# Reshaping a nanobody against a putative cell wall binding repeat

The starting design is a 112-residue nanobody that sits against helices and neighbouring loops of putative cell wall binding repeat 2 from Asaccharospora irregularis. The target sequence may be one domain of that protein. Every structure and binding outcome here comes from computation, not measurement.

Target sequence: MTNAYFIGGQNAISDKVISDIDKITTEDVTKNRVAGKDRADTNAKVIARFYPDANLNSVLVAKSDVLVDALTAGPLASKLQSPVVLMGSNGLSQEQSASLSGKKSPKVYQIGGGINFKSVDKLVDTLK

Starting nanobody: EVQLVESGGGLVQAGGSLRLSCVASGITLSTFYNAWYRQPPGNERDWVATIARSVTYYADSVKGRFTVSRDNAKNTLYLQMNSLEPEDTATYYCWDGKARIWGQGTLVTVSS

Residues are numbered sequentially along each chain, not by an antibody scheme. In CDR2, the binder's Y57 lies against target A44, K45, A48 and S99, while its A52 and V55 meet target A98. In CDR1, Y33 covers target A48, P52, S99 and K103. CDR3 reaches the target loop from P52 to A54, and framework W47 rests on target R49.

Each design mutates the template, meaning the best design so far, and is compared with it. Mutations are always in the binder.

## Design 1

Q: What happens with Y57->G, Y58->F and G97->R together?

A: The combination is predicted to be very harmful, and the template stays. In the template, Y57 spans the target helices and hydrogen-bonds to the backbone of target E95 and S99. G97 shares a backbone hydrogen bond with target A54, while Y58 has no steady contact. The mutant cannot be placed reliably. Losing the ring at 57 is a plausible cause, but no mutation is isolated.

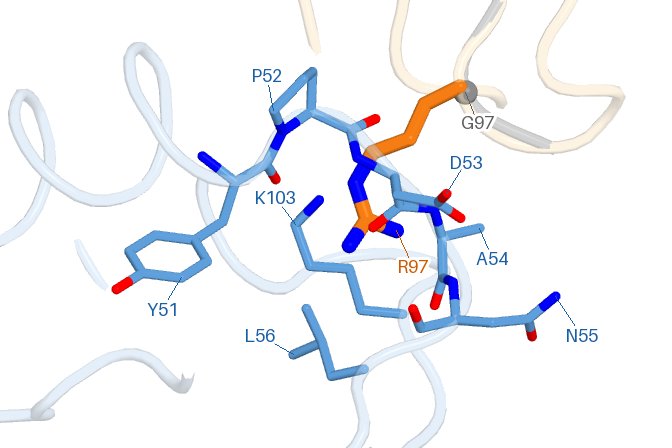
G97->R laid onto the earlier pose near target P52, D53 and A54, with the old side chain gray, the new one orange and target residues blue. These views use one predicted model apiece and draw its polar contacts as dashes; only those that persist from model to model count as bonds in the text.

## Design 2

Q: How does Y57->W fare?

A: The modelled interaction gets much stronger, and this becomes the template. Tryptophan gives up the tyrosine's hydrogen bonds to the target backbone, but keeps its contacts with target A44, K45, A48 and S99 and also lies against E95 and A98. The broader ring probably covers this alanine-rich surface more fully. Binder W47 also gains contact with target K45, and binder K63 no longer sits near that like charge.

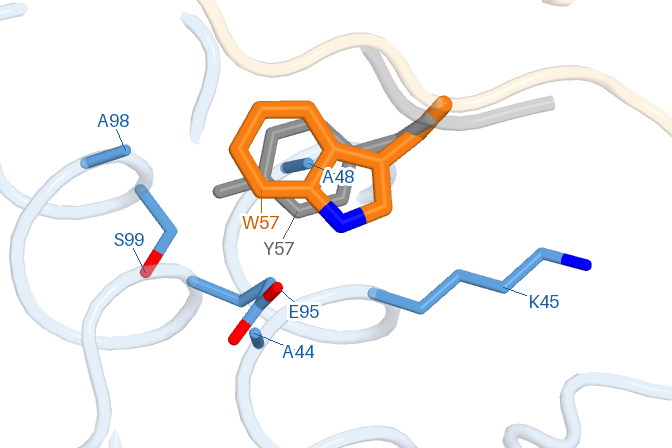
Y57->W among target A44, K45, A48, E95, A98 and S99.

## Design 3

Q: What about three leucines, T50->L, Y58->L and W95->L?

A: This is a far poorer predicted binder, so none is kept. In the template, T50 and W95 touch target A48 and P52 respectively and hydrogen-bond to their backbones, while the backbone of Y58 bonds to target K45. No dependable binding position emerges for the mutant. Leucine cannot make side-chain hydrogen bonds, which may matter, but the three effects cannot be separated.

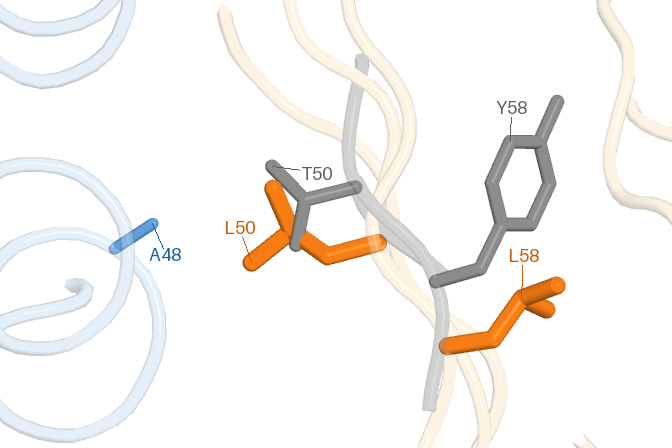
T50->L and Y58->L, with target A48.

## Design 4

Q: What does Y33->Q do in CDR1?

A: It is predicted to be helpful and joins the template. Tyrosine leans on target A48, P52 and K103 and hydrogen-bonds to the A48 backbone. Glutamine instead bonds to the backbone of target A98, S99 and S101, and to the S101 side chain. Its amide can both donate and accept hydrogen bonds, which seems to suit the end of this helix. Binder F32 also picks up target D53, A54 and K103, although binder W95 loses its bond to target P52.

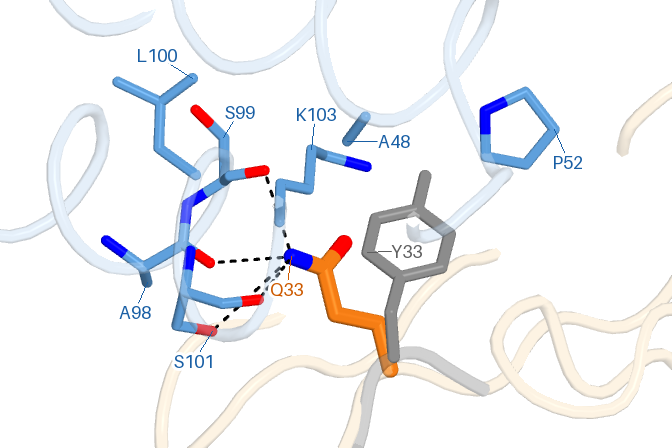
Y33->Q with target A48, P52, A98, S99 and S101.

## Design 5

Q: How does the neighbouring mutation F32->D compare?

A: It is predicted to be harmless but no help, so the template stands. Phenylalanine touches target D53, A54 and S101 to K103, whereas aspartate holds no steady contact. Among other shifts, the hydrogen bond to the target S101 side chain passes from binder Q33 to binder R53, and binder W95 regains its bond to target P52. Either these changes compensate or the ring contributes little.

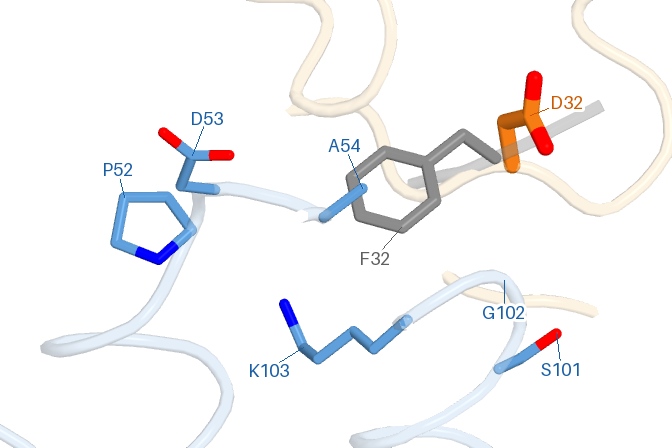
F32->D beside target D53, A54, S101, G102 and K103.

## Design 6

Q: And if F32->D comes with Y58->N and G97->P?

A: The design is more likely to bind, by the model, and all three mutations are carried forward. D32 only grazes target S101 and G102, and N58 keeps the backbone hydrogen bond to target K45. Proline has no backbone NH to donate, and the bond from 97 to target A54 gives way to ring contacts with D53 and A54. It may also stiffen CDR3. Since F32->D alone is neutral, the gain probably involves 58 or 97, but neither can be singled out.

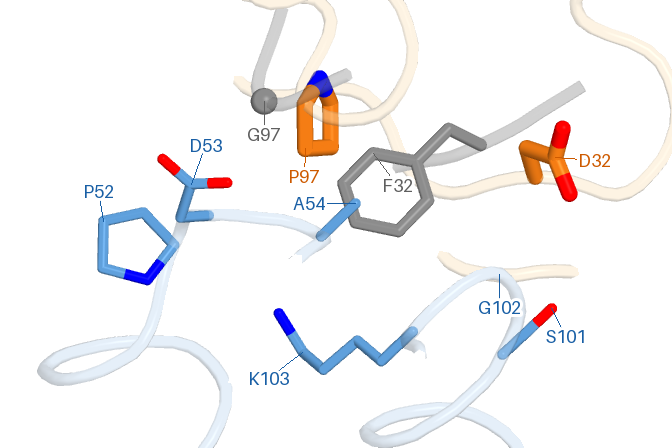
F32->D and G97->P near target P52 to A54 and S101 to K103.

## Design 7

Q: What follows from S54->A, W57->N and P97->N?

A: The modelled interaction gets much weaker, and the template is retained. There, S54 hydrogen-bonds to target Q94 and P97 rests on target D53 and A54. W57 covers its helical patch and now also bonds to target D41. The mutant has no trustworthy placement. A lost hydroxyl and two lost rings could each contribute.

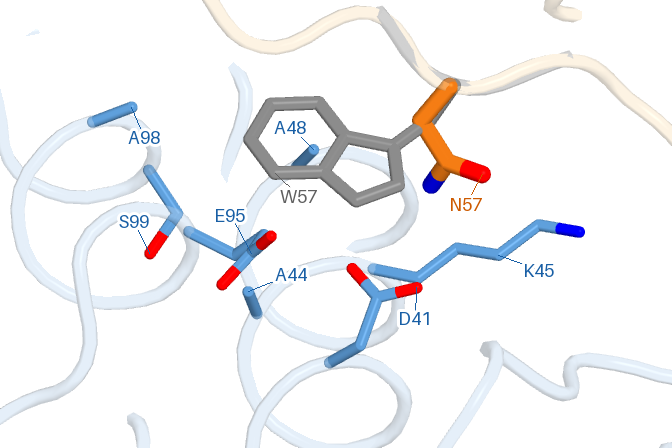
W57->N laid onto the earlier pose, with target D41, A44, K45, A48 and A98.

## Design 8

Q: What is the effect of A52->I?

A: It is predicted to be very harmful and is dropped. Alanine's methyl group sits against target A98. With isoleucine, the nanobody is modelled in a different pose, with residue 52 touching target L76 and Y109. The larger, branched side chain probably does not fit at the original site.

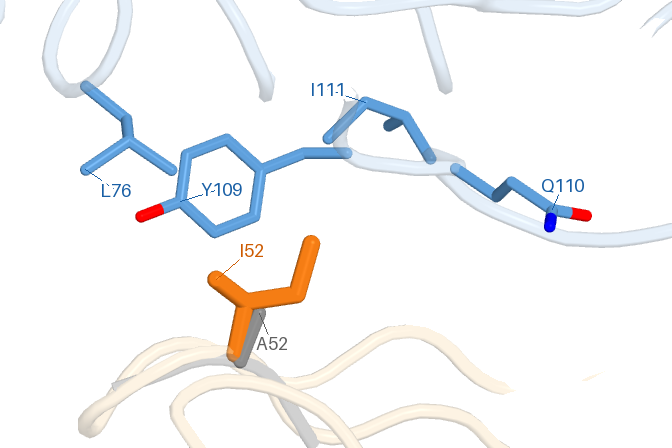
A52->I with the old binder laid onto the new pose, near target L76 and Y109.

## Design 9

Q: How does W57->D perform on its own?

A: By the model, the nanobody is far less likely to bind, so W57 stays. The indole bonds to target D41 and spreads over A44, K45, A48, E95, A98 and S99, while the aspartate version finds no convincing position. Aspartate is probably too small to cover the patch, and its charge would lie near the target's acidic D41 and E95.

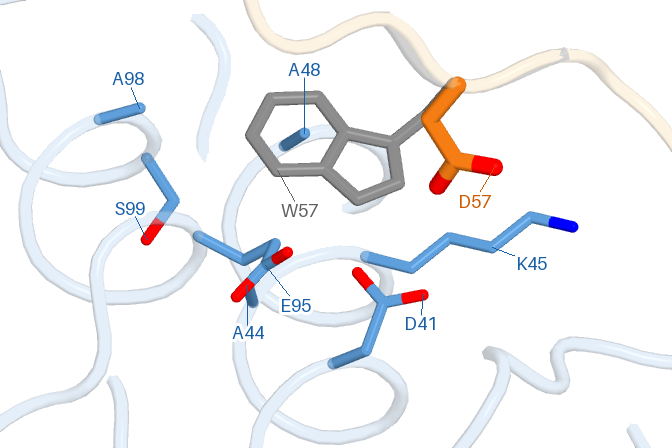
W57->D laid onto the earlier pose, with target D41, K45, A48 and E95.

## Design 10

Q: What if Q33->Y and N58->Y restore two tyrosines, alongside W57->L?

A: The result is a much poorer predicted binder and is set aside. Its binding position is uncertain, so the new contacts are unknown. The mutations remove Q33's amide and W57's indole, and alter the residue whose backbone bonds to target K45. Both tyrosines occur in earlier templates that bind in the model, which casts suspicion on leucine at 57 without isolating it.

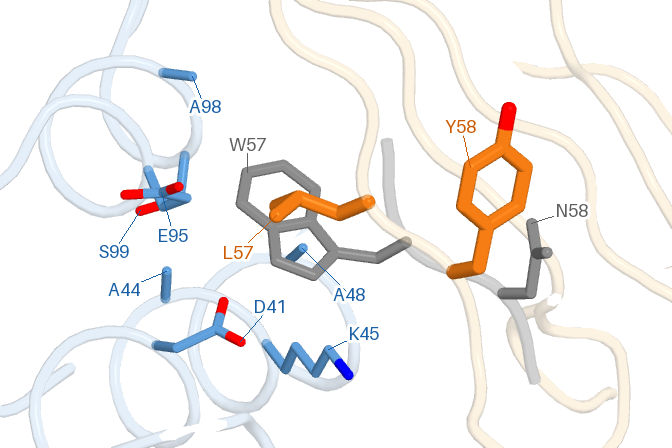
W57->L and N58->Y, with target D41, A44, K45, A48 and A98.

## Design 11

Q: What comes of T31->S?

A: Predicted binding is about the same, and the template keeps threonine. T31 has no steady contact, while serine just brushes target S101 and binder D32 gains a hydrogen bond to it. These additions at the rim seem to count for little.

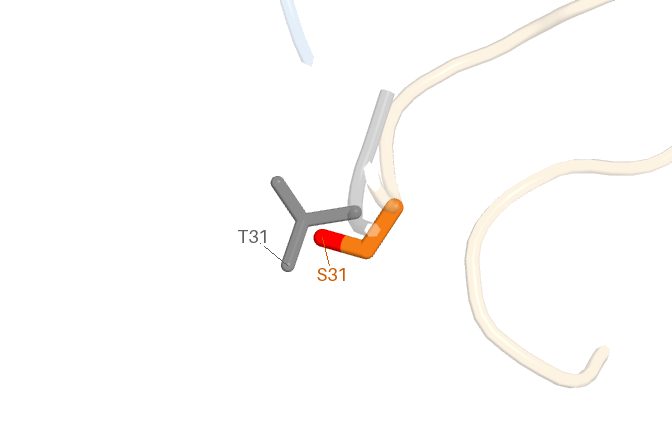
T31->S, with no target residue close enough to be drawn.

## Design 12

Q: How do Q33->D, V55->G and R100->S act together?

A: They weaken the modelled interaction greatly and are not kept. In the template, Q33 bonds to the target backbone, V55 lies against target Q94, E95 and A98, and R100 only skims target D53. The mutant cannot be positioned with confidence. Aspartate cannot donate hydrogen bonds as glutamine does, and glycine removes valine's nonpolar surface, but the share of each mutation is unknown.

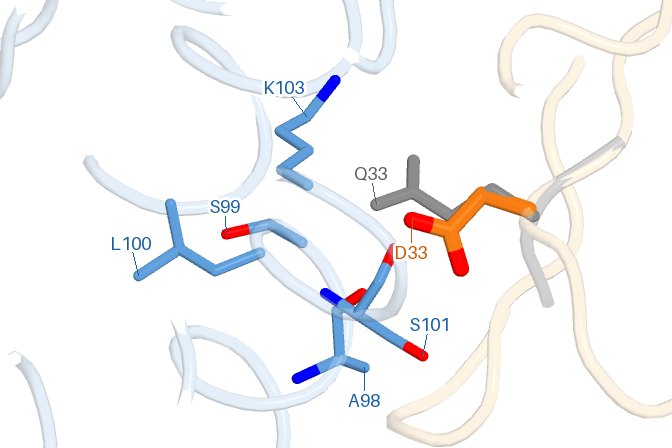
Q33->D laid onto the earlier pose, beside target A98, S99 and S101.

## Design 13

Q: What does N58->D change?

A: The mutation is predicted to be neutral, leaving the template as it is. Both residues hydrogen-bond to target K45 through their backbone, which may be why the added charge matters little. Elsewhere, binder D60 gains contact with target K31, and binder Q33 no longer rests against target S99.

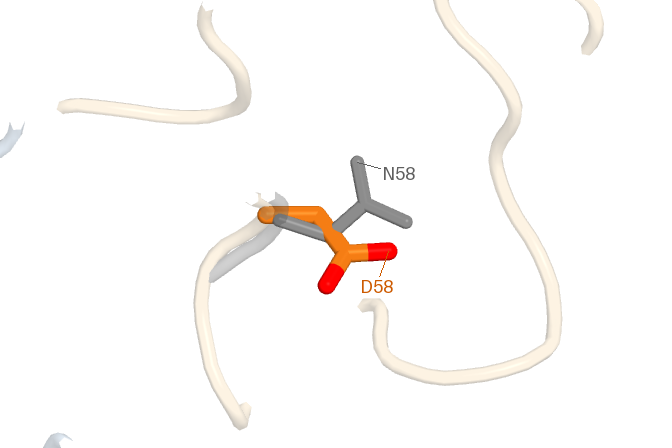
N58->D, with no target residue near enough to be shown.

## Design 14

Q: Where does A52->G lead?

A: The modelled interaction gets weaker, so alanine stays. Glycine loses the contact with target A98, and binder R53 comes away from target S101, although binder D32 gains a hydrogen bond there. Taken with the isoleucine result, this suggests a small space that one methyl group fills well.

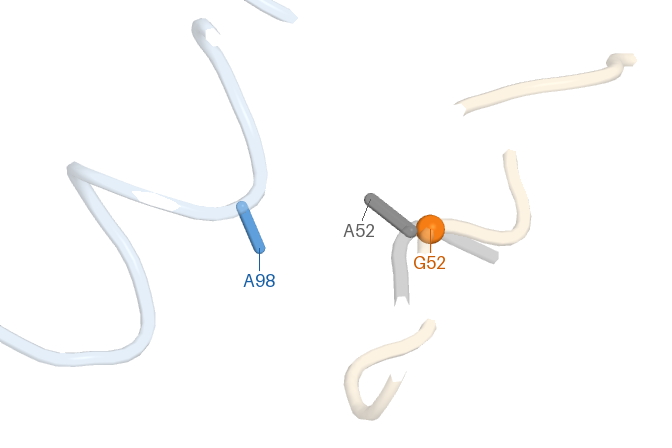
A52->G opposite target A98.

## Design 15

Q: How does D32->E turn out?

A: It is about as likely to bind as the template, by the model, and is not adopted. The longer glutamate settles against target S101 and G102, which aspartate only grazes, while binder Q33 loses some contact with target S99. Position 32 again appears tolerant.

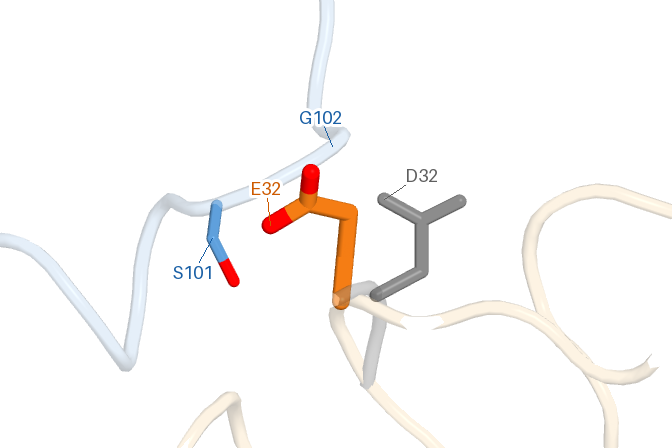
D32->E beside target S101 and G102.

## Design 16

Q: What about A52->V?

A: Valine makes a far poorer predicted binder, and the template is unchanged. Where alanine meets target A98 in a well-defined complex, the mutant yields no reliable arrangement. Even two extra methyl groups appear to be too much here.

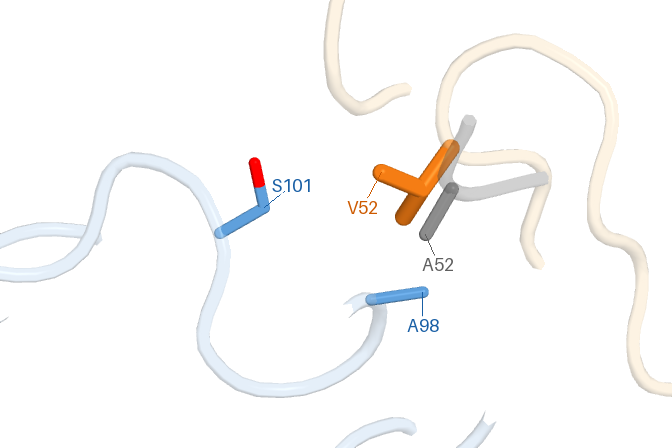
A52->V near target A98 and S101.

## Design 17

Q: What happens with T31->A?

A: Predicted binding hardly changes, and the template stands. Neither threonine nor alanine holds a steady contact with the target, consistent with a side chain outside the working interface.

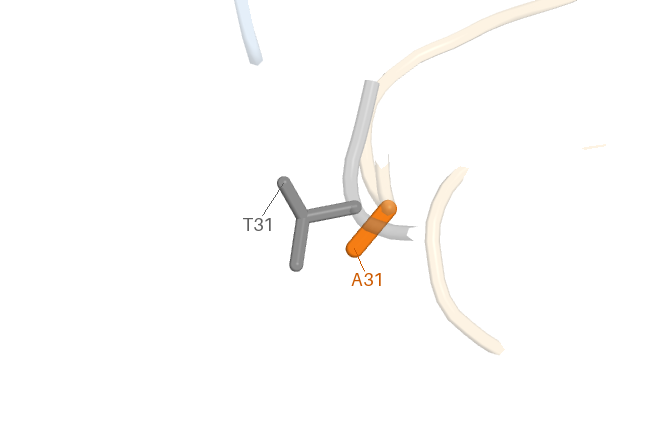
T31->A, with no target residue within drawing range.

## Design 18

Q: What does K98->N do in CDR3?

A: It is predicted to be very harmful and is not carried forward. The binder's K98 makes only glancing contact with target A54, yet the asparagine version has no settled binding position. The contacts do not explain so large a loss.

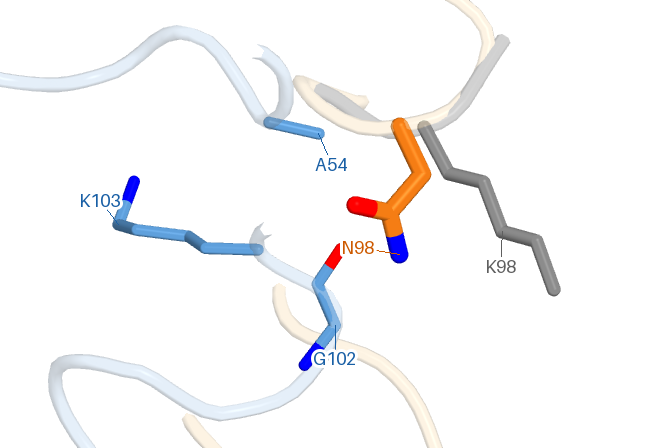
K98->N laid onto the earlier pose, near target A54, G102 and K103.

## The final design

Design 6 is the best overall and a far better predicted binder than the start, with a confidently modelled interface. It carries F32->D, Y33->Q, Y57->W, Y58->N and G97->P.

Final nanobody: EVQLVESGGGLVQAGGSLRLSCVASGITLSTDQNAWYRQPPGNERDWVATIARSVTWNADSVKGRFTVSRDNAKNTLYLQMNSLEPEDTATYYCWDPKARIWGQGTLVTVSS

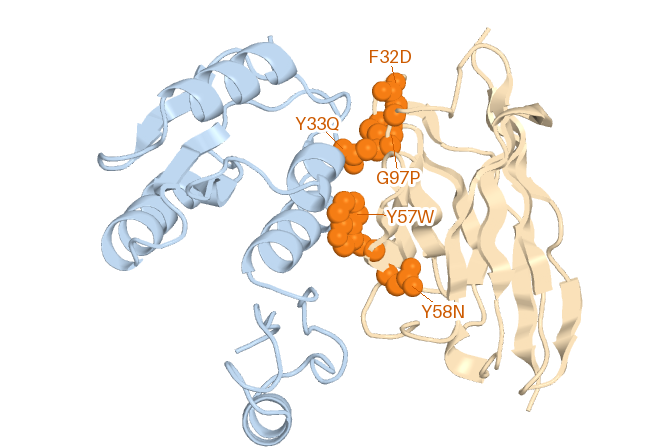
The final complex, with the target pale blue, the binder pale orange and side chains that differ from the start as orange spheres.

## What this target wants from a binder

The predictions favor a broad aromatic side chain at binder position 57, with tryptophan well ahead of tyrosine, covering the target's helical surface around A44, K45, A48 and A98. They favor glutamine over tyrosine at 33, where it bonds to the target backbone at A98, S99 and S101. At 52, facing target A98, they favor alanine.

Around this core, binder T50, S54, V55, W95 and P97 make supporting contacts, though none is tested alone. Binder positions 31 and 32 tolerate the substitutions tried, and 58 takes asparagine or aspartate about equally.

The predictions argue against aspartate at binder position 57, and every combination that removes the aromatic ring there also fares badly. They disfavor both branched side chains and glycine at 52, and asparagine in place of the binder's K98, however slight that lysine's contact looks.